Mutating a minibinder against an ADF-H domain-containing protein

The starting design is a helical, 92-residue minibinder that lays its first two helices against a mostly helical patch of the target, an ADF-H domain-containing protein from Unionidae.

Target sequence: MAMSGISLDDNVLTKFTKMKITKKTDGDVQGAKSKCLMMKFDNTDKHVIEDLAQDWDKMDFDTLKSSLPEDDVRYFVYDLSYTTAGGVDNAKLILVMWCPESAKVKRKMLGSSTFENVKKKLDGVGVIIQANDLSDLDTDSIQKKLMKA

Starting binder: DVKEELSKIFKEFYEDWDDIDDEDVEEIAEHLLKLFQKIQKMGEKKNPKEYDKLKKRLRRYLKILKKLLKKKKKKKDDDDDDDDDKKKKKKR

Computed backbone of the complex, before any changes:
């Protein structure tokens, strides 16, 4: 059926792969040093595409959190920095479903049901988070999970 | 799996959802969604007893939602042929 055919846009997959690879090597290969890959549904609700309405990929995590839409769903991958107990700086990708309480039920169901496929396609992240409000995106709590992963 | 069950029901009614436009449907769907999201966050292996409880509750709500959606969809189809009660009430 149409809903089982929801696909991630090829650009999303390409950017995700680059985020996984370029973490280590800072080469001069294009400035694809994105911190964030923000995703939304297209107008048909059949494709997950990149959200380009803002410069999400240049935001720190606190700025990104305050910029999330209050009434619609998003997925994002973020390269979150943290310091290990031994004092070593590290970064790992997180995958977040943003599913705010104020969104319409139809939107929340679309986002939640599609997230199973998103998780399969965007594999290899350090932590997966389902967030219904900003308290679910507490930086210290997420960093703690990343240390255990 | 209950995740697949929810997806199937939602797929079946997604195209009709806005046309149904019913407060009872939205209320039950909101409860069902909260349960589904809780199950998605929960690891089966860590809390198998609680996980099973939540799955059973979710299936109960899915059954109620499915019945309600079918009833509302049938009522909508009938109202396209009926020119009395529902149209008069909406003119209020």
């Amino acid at each position: 059926m149409a809903m089982s055919g929801i696909s991630l846009d090829d650009n999303v997959l390409t950017k995700f792969t680059k985020m996984k690879i370029t973490k280590k090597t800072d080469g001069d290969v294009q400035g694809a040093k994105s911190k964030c890959l923000m995703m939304k549904f297209d107008n048909t609700d059949k494709h997950v595409i990149e959200d380009l309405a803002q410069d999400w990929d240049k935001m720190d995590f606190d700025t990104l959190k305050s910029s999330l839409p209050e009434d619609d769903v998003r997925y994002f991958v973020y390269d979150l920095s943290y310091t290990t107990a031994g004092g070593v700086d590290n970064a790992k990708l997180i995958l977040v479903m943003w599913c705010p309480e104020s969104a319409k039920v139809k939107r929340k169901m679309l986002g939640s049901s599609t997230f199973e496929n998103v998780k399969k396609k965007l594999d290899g992240v350090g932590v997966i988070i389902q967030a219904n409000d900003l308290s679910d995106l507490d930086t210290d709590s997420i960093q703690k999970k990343l240390m255990k992963a | 799996d209950v995740k697949e069950e929810l997806s199937k029901i939602f797929k079946e009614f997604y195209e009709d959802w806005d046309d149904i436009d019913d407060e009872d449907v939205e209320e039950i769907a909101e409860h069902l969604l909260k349960l589904f999201q809780k199950i998605q966050k929960m690891g089966e292996k860590k809390n198998p007893k609680e996980y099973d409880k939540l799955k059973k509750r979710l299936r109960r709500y899915l059954k109620i939602l499915k019945k309600l959606l079918k009833k509302k969809k049938k009522k909508k189809d009938d109202d396209d042929d009926d020119d009395d009660d529902k149209k008069k009430k909406k003119k209020r």

On helix 1, binder F10, Y14 and W17 cover the surface formed by target K106, M109 and L110. Y14 also hydrogen-bonds to target D45, while binder K3 and D18 form salt bridges with target E116 and K106, respectively. On helix 2, binder E30 pairs with target K108, L33 rests against target K108 and M109, and Q37 and Q40 hydrogen-bond to target S112.

All structures and outcomes here are computed and would need confirming by experiment.

1. With Y to D at position 14, the binder is predicted to bind less avidly than the starting design. The tyrosine bonds to target D45 and lies against K106 and L110, whereas aspartate only grazes K106. Losing the ring probably hurts, and a negative charge near target D45 may add to the cost.

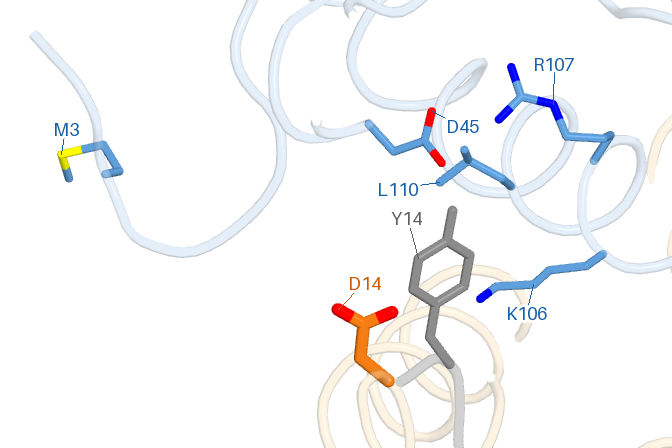
Y to D at position 14, with the old side chain gray, the new one orange, and target residues including D45, K106 and L110 blue. Dashes in these pictures mark polar contacts in a single prediction; the discussion ignores those that don't recur across predictions.

2. This trial combines F to Y at position 10, Y to G at 14, E to M at 26 and Q to M at 40. The predicted call is greatly reduced binding. Glycine gives up the tyrosine's hold on target D45 and L110, and methionine cannot replace the glutamine's hydrogen bonds to target S112 and E116. Glycine may also loosen the helix, though the effects cannot be separated.

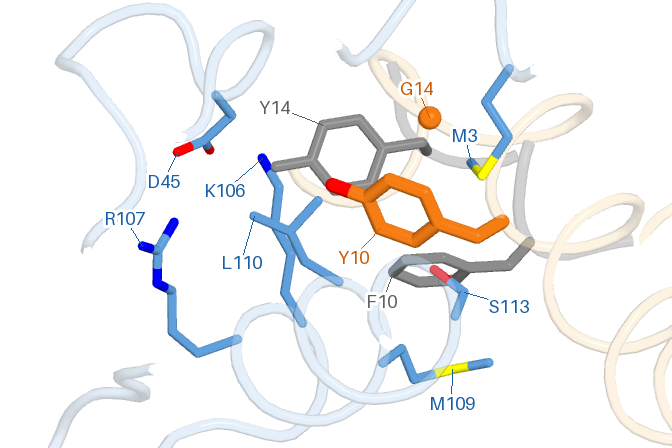
F to Y at position 10 and Y to G at 14, near target D45, K106, M109 and L110.

3. E to I at position 26, E to K at 30, Q to A at 40 and K to Y at 41 give a large computed regression from the best design so far. The variant cannot be placed reliably, so its contacts are unknown. One plausible problem is charge reversal at binder position 30, which previously paired with the positive target K108.

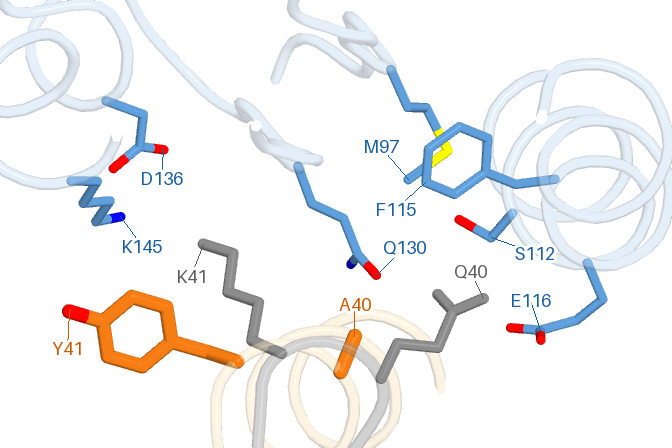
Q to A at position 40 and K to Y at 41, overlaid on the earlier pose beside target S112, E116 and Q130.

4. F to H at position 10, Y to N at 14, E to D at 26 and L to F at 33 make what is expected to be a far worse binder. No dependable arrangement emerges to explain this. Making positions 10 and 14 more polar may leave too little nonpolar surface to cover target M109 and L110.

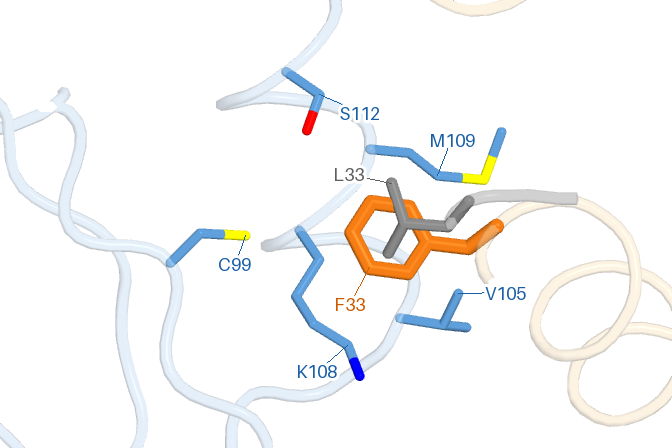
L to F at position 33, with target V105, K108, M109 and S112.

5. Introduced into the starting design, D to E at position 18 is about neutral for modelled binding and is not kept. The longer acid loses the salt bridge to target K106, and binder Y14 loses its bond to target D45. A new salt bridge between binder E4 and target K120 may help offset these and other losses.

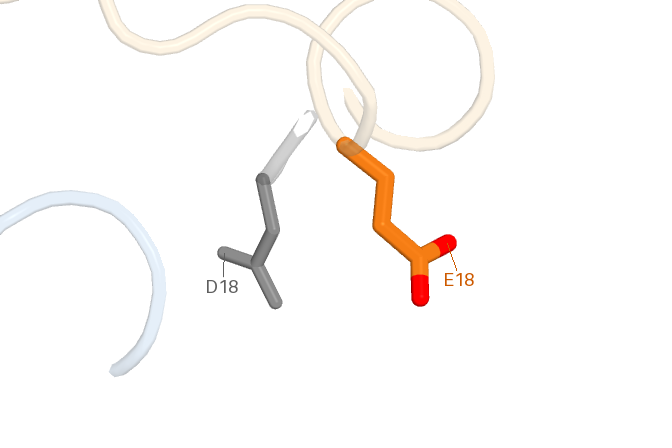
D to E at position 18, with the old binder overlaid on the new pose and no target residue close enough to show.

6. If L to W at position 33 is introduced, the predicted verdict is impairment. Tryptophan keeps the contacts with target K108 and M109 and adds C99 and S112. However, binder Q37 and Q40 lose their hydrogen bonds to target S112, and Q40 also releases target E116. The bulky ring seems to gain contact at its neighbours' expense.

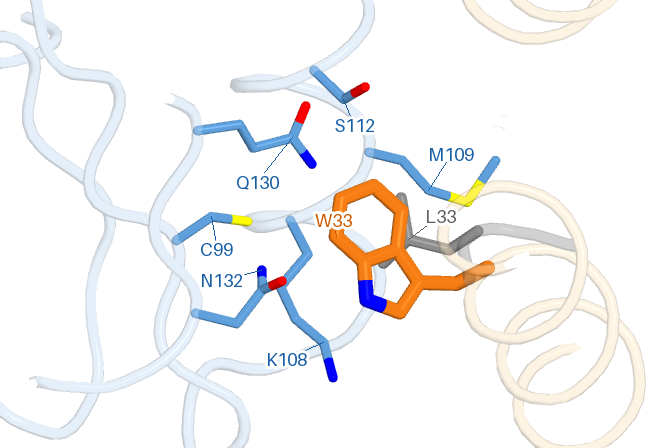
L to W at position 33, among target C99, K108, M109 and S112.

7. With Y to G at position 14, W to E at 17, L to V at 32 and Q to S at 40, the binder is expected to bind far less avidly. Where the aromatic rings lay against target K106, their replacements hardly reach it. The binder shifts, and its D18 loses the salt bridge to that lysine. This suggests the rings help seat helix 1.

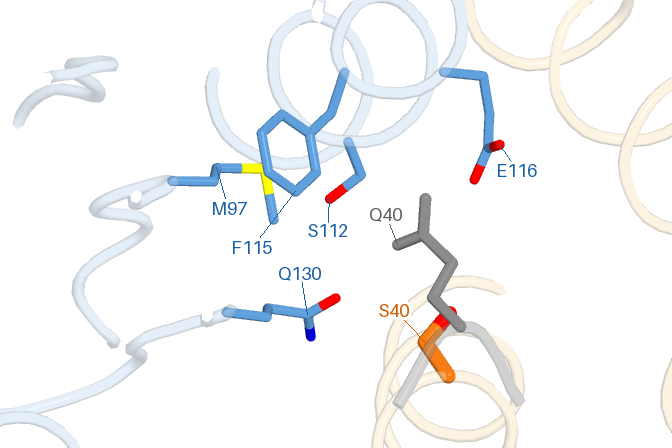
Q to S at position 40, with target S112, E116 and Q130.

8. Next come D to S at position 1, K to M at 3, Q to S at 40 and M to A at 42. The predicted call is enhanced binding, and this becomes the best design so far. Binder M3 still touches target E116 without the salt bridge, S40 gives up the glutamine's hydrogen bonds, and positions 1 and 42 make no lasting contact. Elsewhere, binder L6, D18 and E26 settle against target S113, K106 and V105, respectively. Closer packing may outweigh the lost polar bonds, but no single mutation can take the credit.

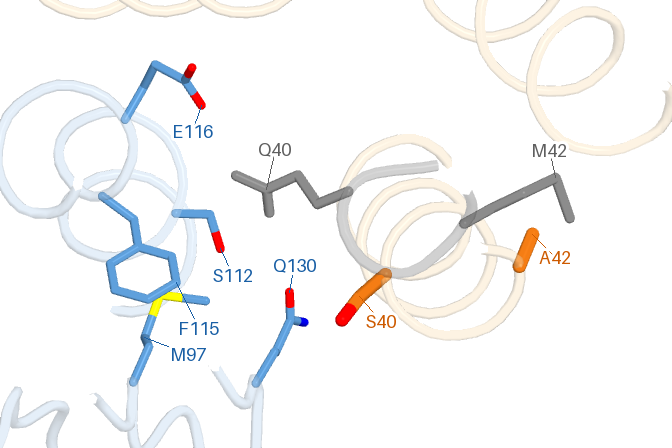
Q to S at position 40 and M to A at 42, with target S112, E116 and Q130.

9. F to Y at position 10, E to D at 15, D to N at 18 and F to K at 36 amount to a large predicted regression from the trial 8 design. Binder K36 gains hydrogen bonds to target S112 and Q130. Meanwhile, neutral N18 cannot form the salt bridge to target K106, and binder Y14 loses its bond to target D45 and its contact with K106. That disruption may be the greater effect.

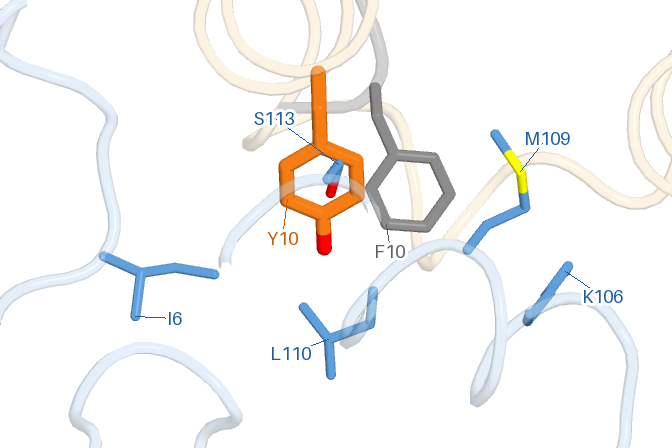
F to Y at position 10, near target I6, M109, L110 and S113.

10. D to E at position 18, Q to K at 37, K to Y at 41 and L to M at 65 yield a much worse binder by prediction. The salt bridge to target K106 goes, and binder L6 leaves target S113, while K37 preserves the hydrogen bond to target N132. Since E18 alone is tolerated in the starting design, the contacts do not readily explain so large a drop.

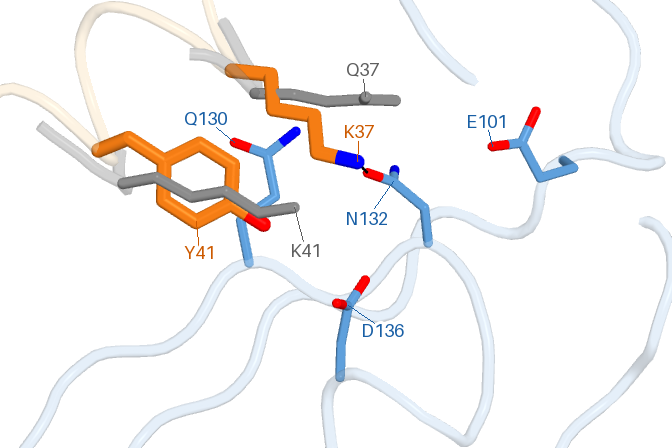
Q to K at position 37 and K to Y at 41, with target Q130, N132 and D136.

11. Introduced into the best design so far, Y to P at position 14 is a major setback for modelled binding. Contact from this position to target D45, K106 and L110 disappears, and the binder moves. Proline lacks a backbone NH, so it probably distorts helix 1 as well as removing the aromatic ring.

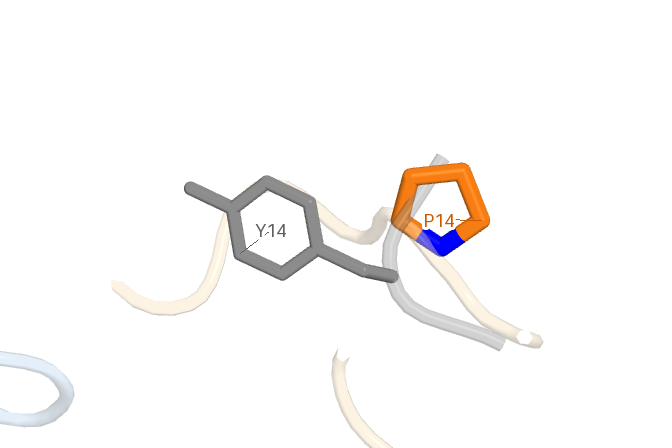
Y to P at position 14, with the old binder superimposed on the new pose and no target residue near enough to draw.

12. If F to Y at position 10, Y to A at 14, S to M at 40 and K to A at 73 are introduced, the computed verdict is severe impairment. The placement is too uncertain to read contacts from. Alanine is a reasonable suspect, since it cannot reproduce the tyrosine's bond to target D45 or its broad packing.

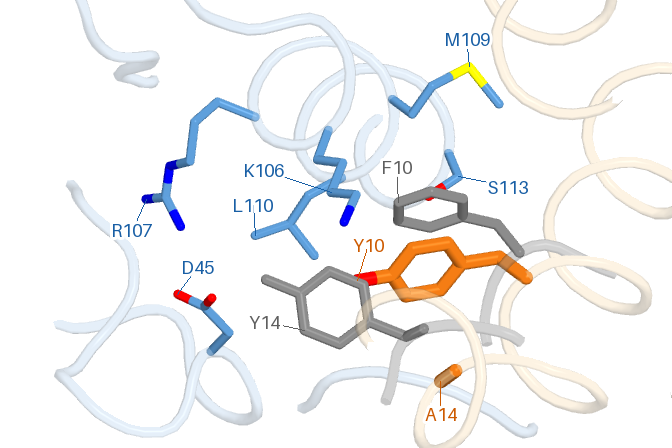
F to Y at position 10 and Y to A at 14, with target D45, K106, M109 and L110.

13. With E to L at position 4, the binder is predicted to bind much as before, and the mutation is not kept. The glutamate's salt bridge to target K120 disappears, and leucine finds no lasting partner. This peripheral charge pair apparently contributes little here.

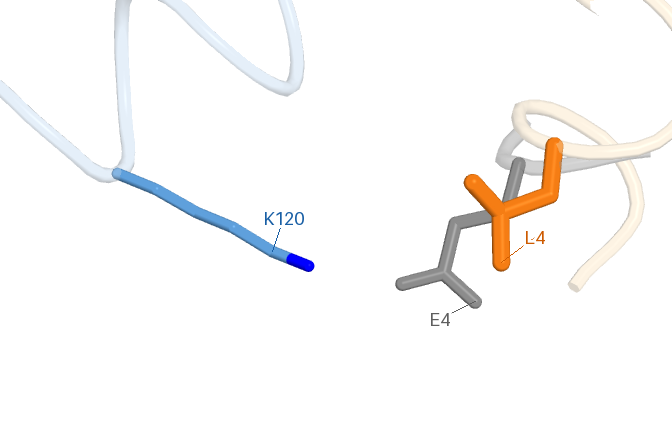
E to L at position 4, beside target K120.

14. For F to T at position 10, the predicted call is enhanced binding over the trial 8 design, and the mutation is carried forward. Threonine keeps the contacts with target M109 and S113 but lets go of L110, while binder Y14 gains a hydrogen bond to target R107. The smaller side chain may give the tyrosine, one helical turn away, room to settle.

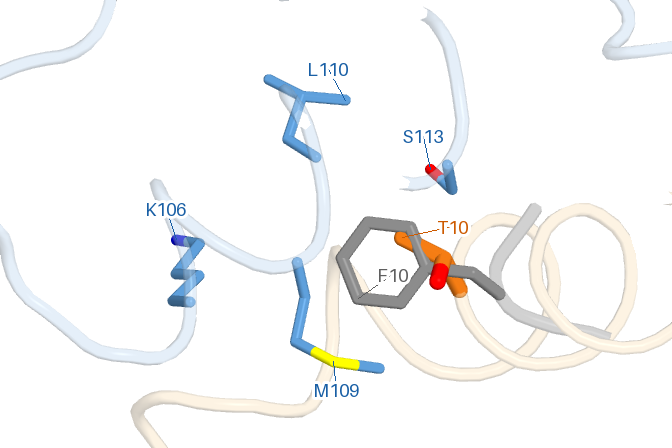
F to T at position 10, with target K106, M109, L110 and S113.

15. E to D at position 44 brings essentially no computed change from the best design so far and is not kept. Neither acid engages the target steadily from this binder loop, which probably explains the indifference.

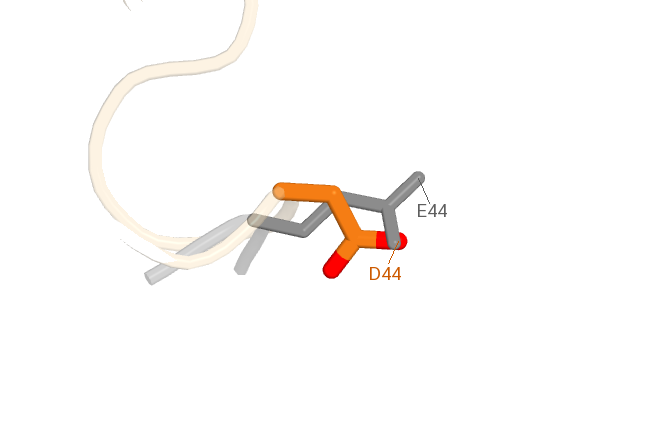
E to D at position 44, with no target residue close enough to show.

The best design overall comes from trial 14 and is predicted to bind far better than the start. It carries D to S at position 1, K to M at 3, F to T at 10, Q to S at 40 and M to A at 42.

Final binder: SVMEELSKITKEFYEDWDDIDDEDVEEIAEHLLKLFQKISKAGEKKNPKEYDKLKKRLRRYLKILKKLLKKKKKKKDDDDDDDDDKKKKKKR

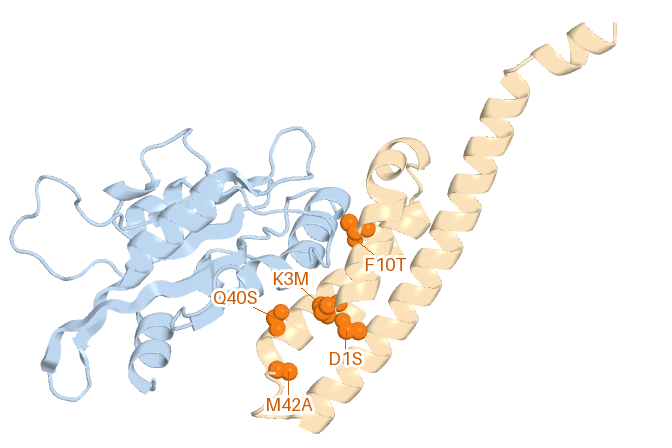
The final complex, with the target pale blue, the binder pale orange and side chains that differ from the start as orange spheres.

The predictions favor a tyrosine at binder position 14, with its ring against target K106 and L110 and hydrogen bonds to D45 and R107. Every variant replacing it fares worse. Beside it, binder W17 and D18 hold target K106, while nonpolar L6, L32 and L33 gather around target M109. Threonine is preferred to phenylalanine at position 10, and leucine to tryptophan at 33. Binder E30 and K41 complement the charges of target K108 and D136, though neither is tested alone.

Positions 4 and 44 tolerate the substitutions tried. The changes to avoid, on these predictions, are removing the tyrosine, putting helix breakers in its place, and adding bulk at position 33 that costs neighbouring hydrogen bonds.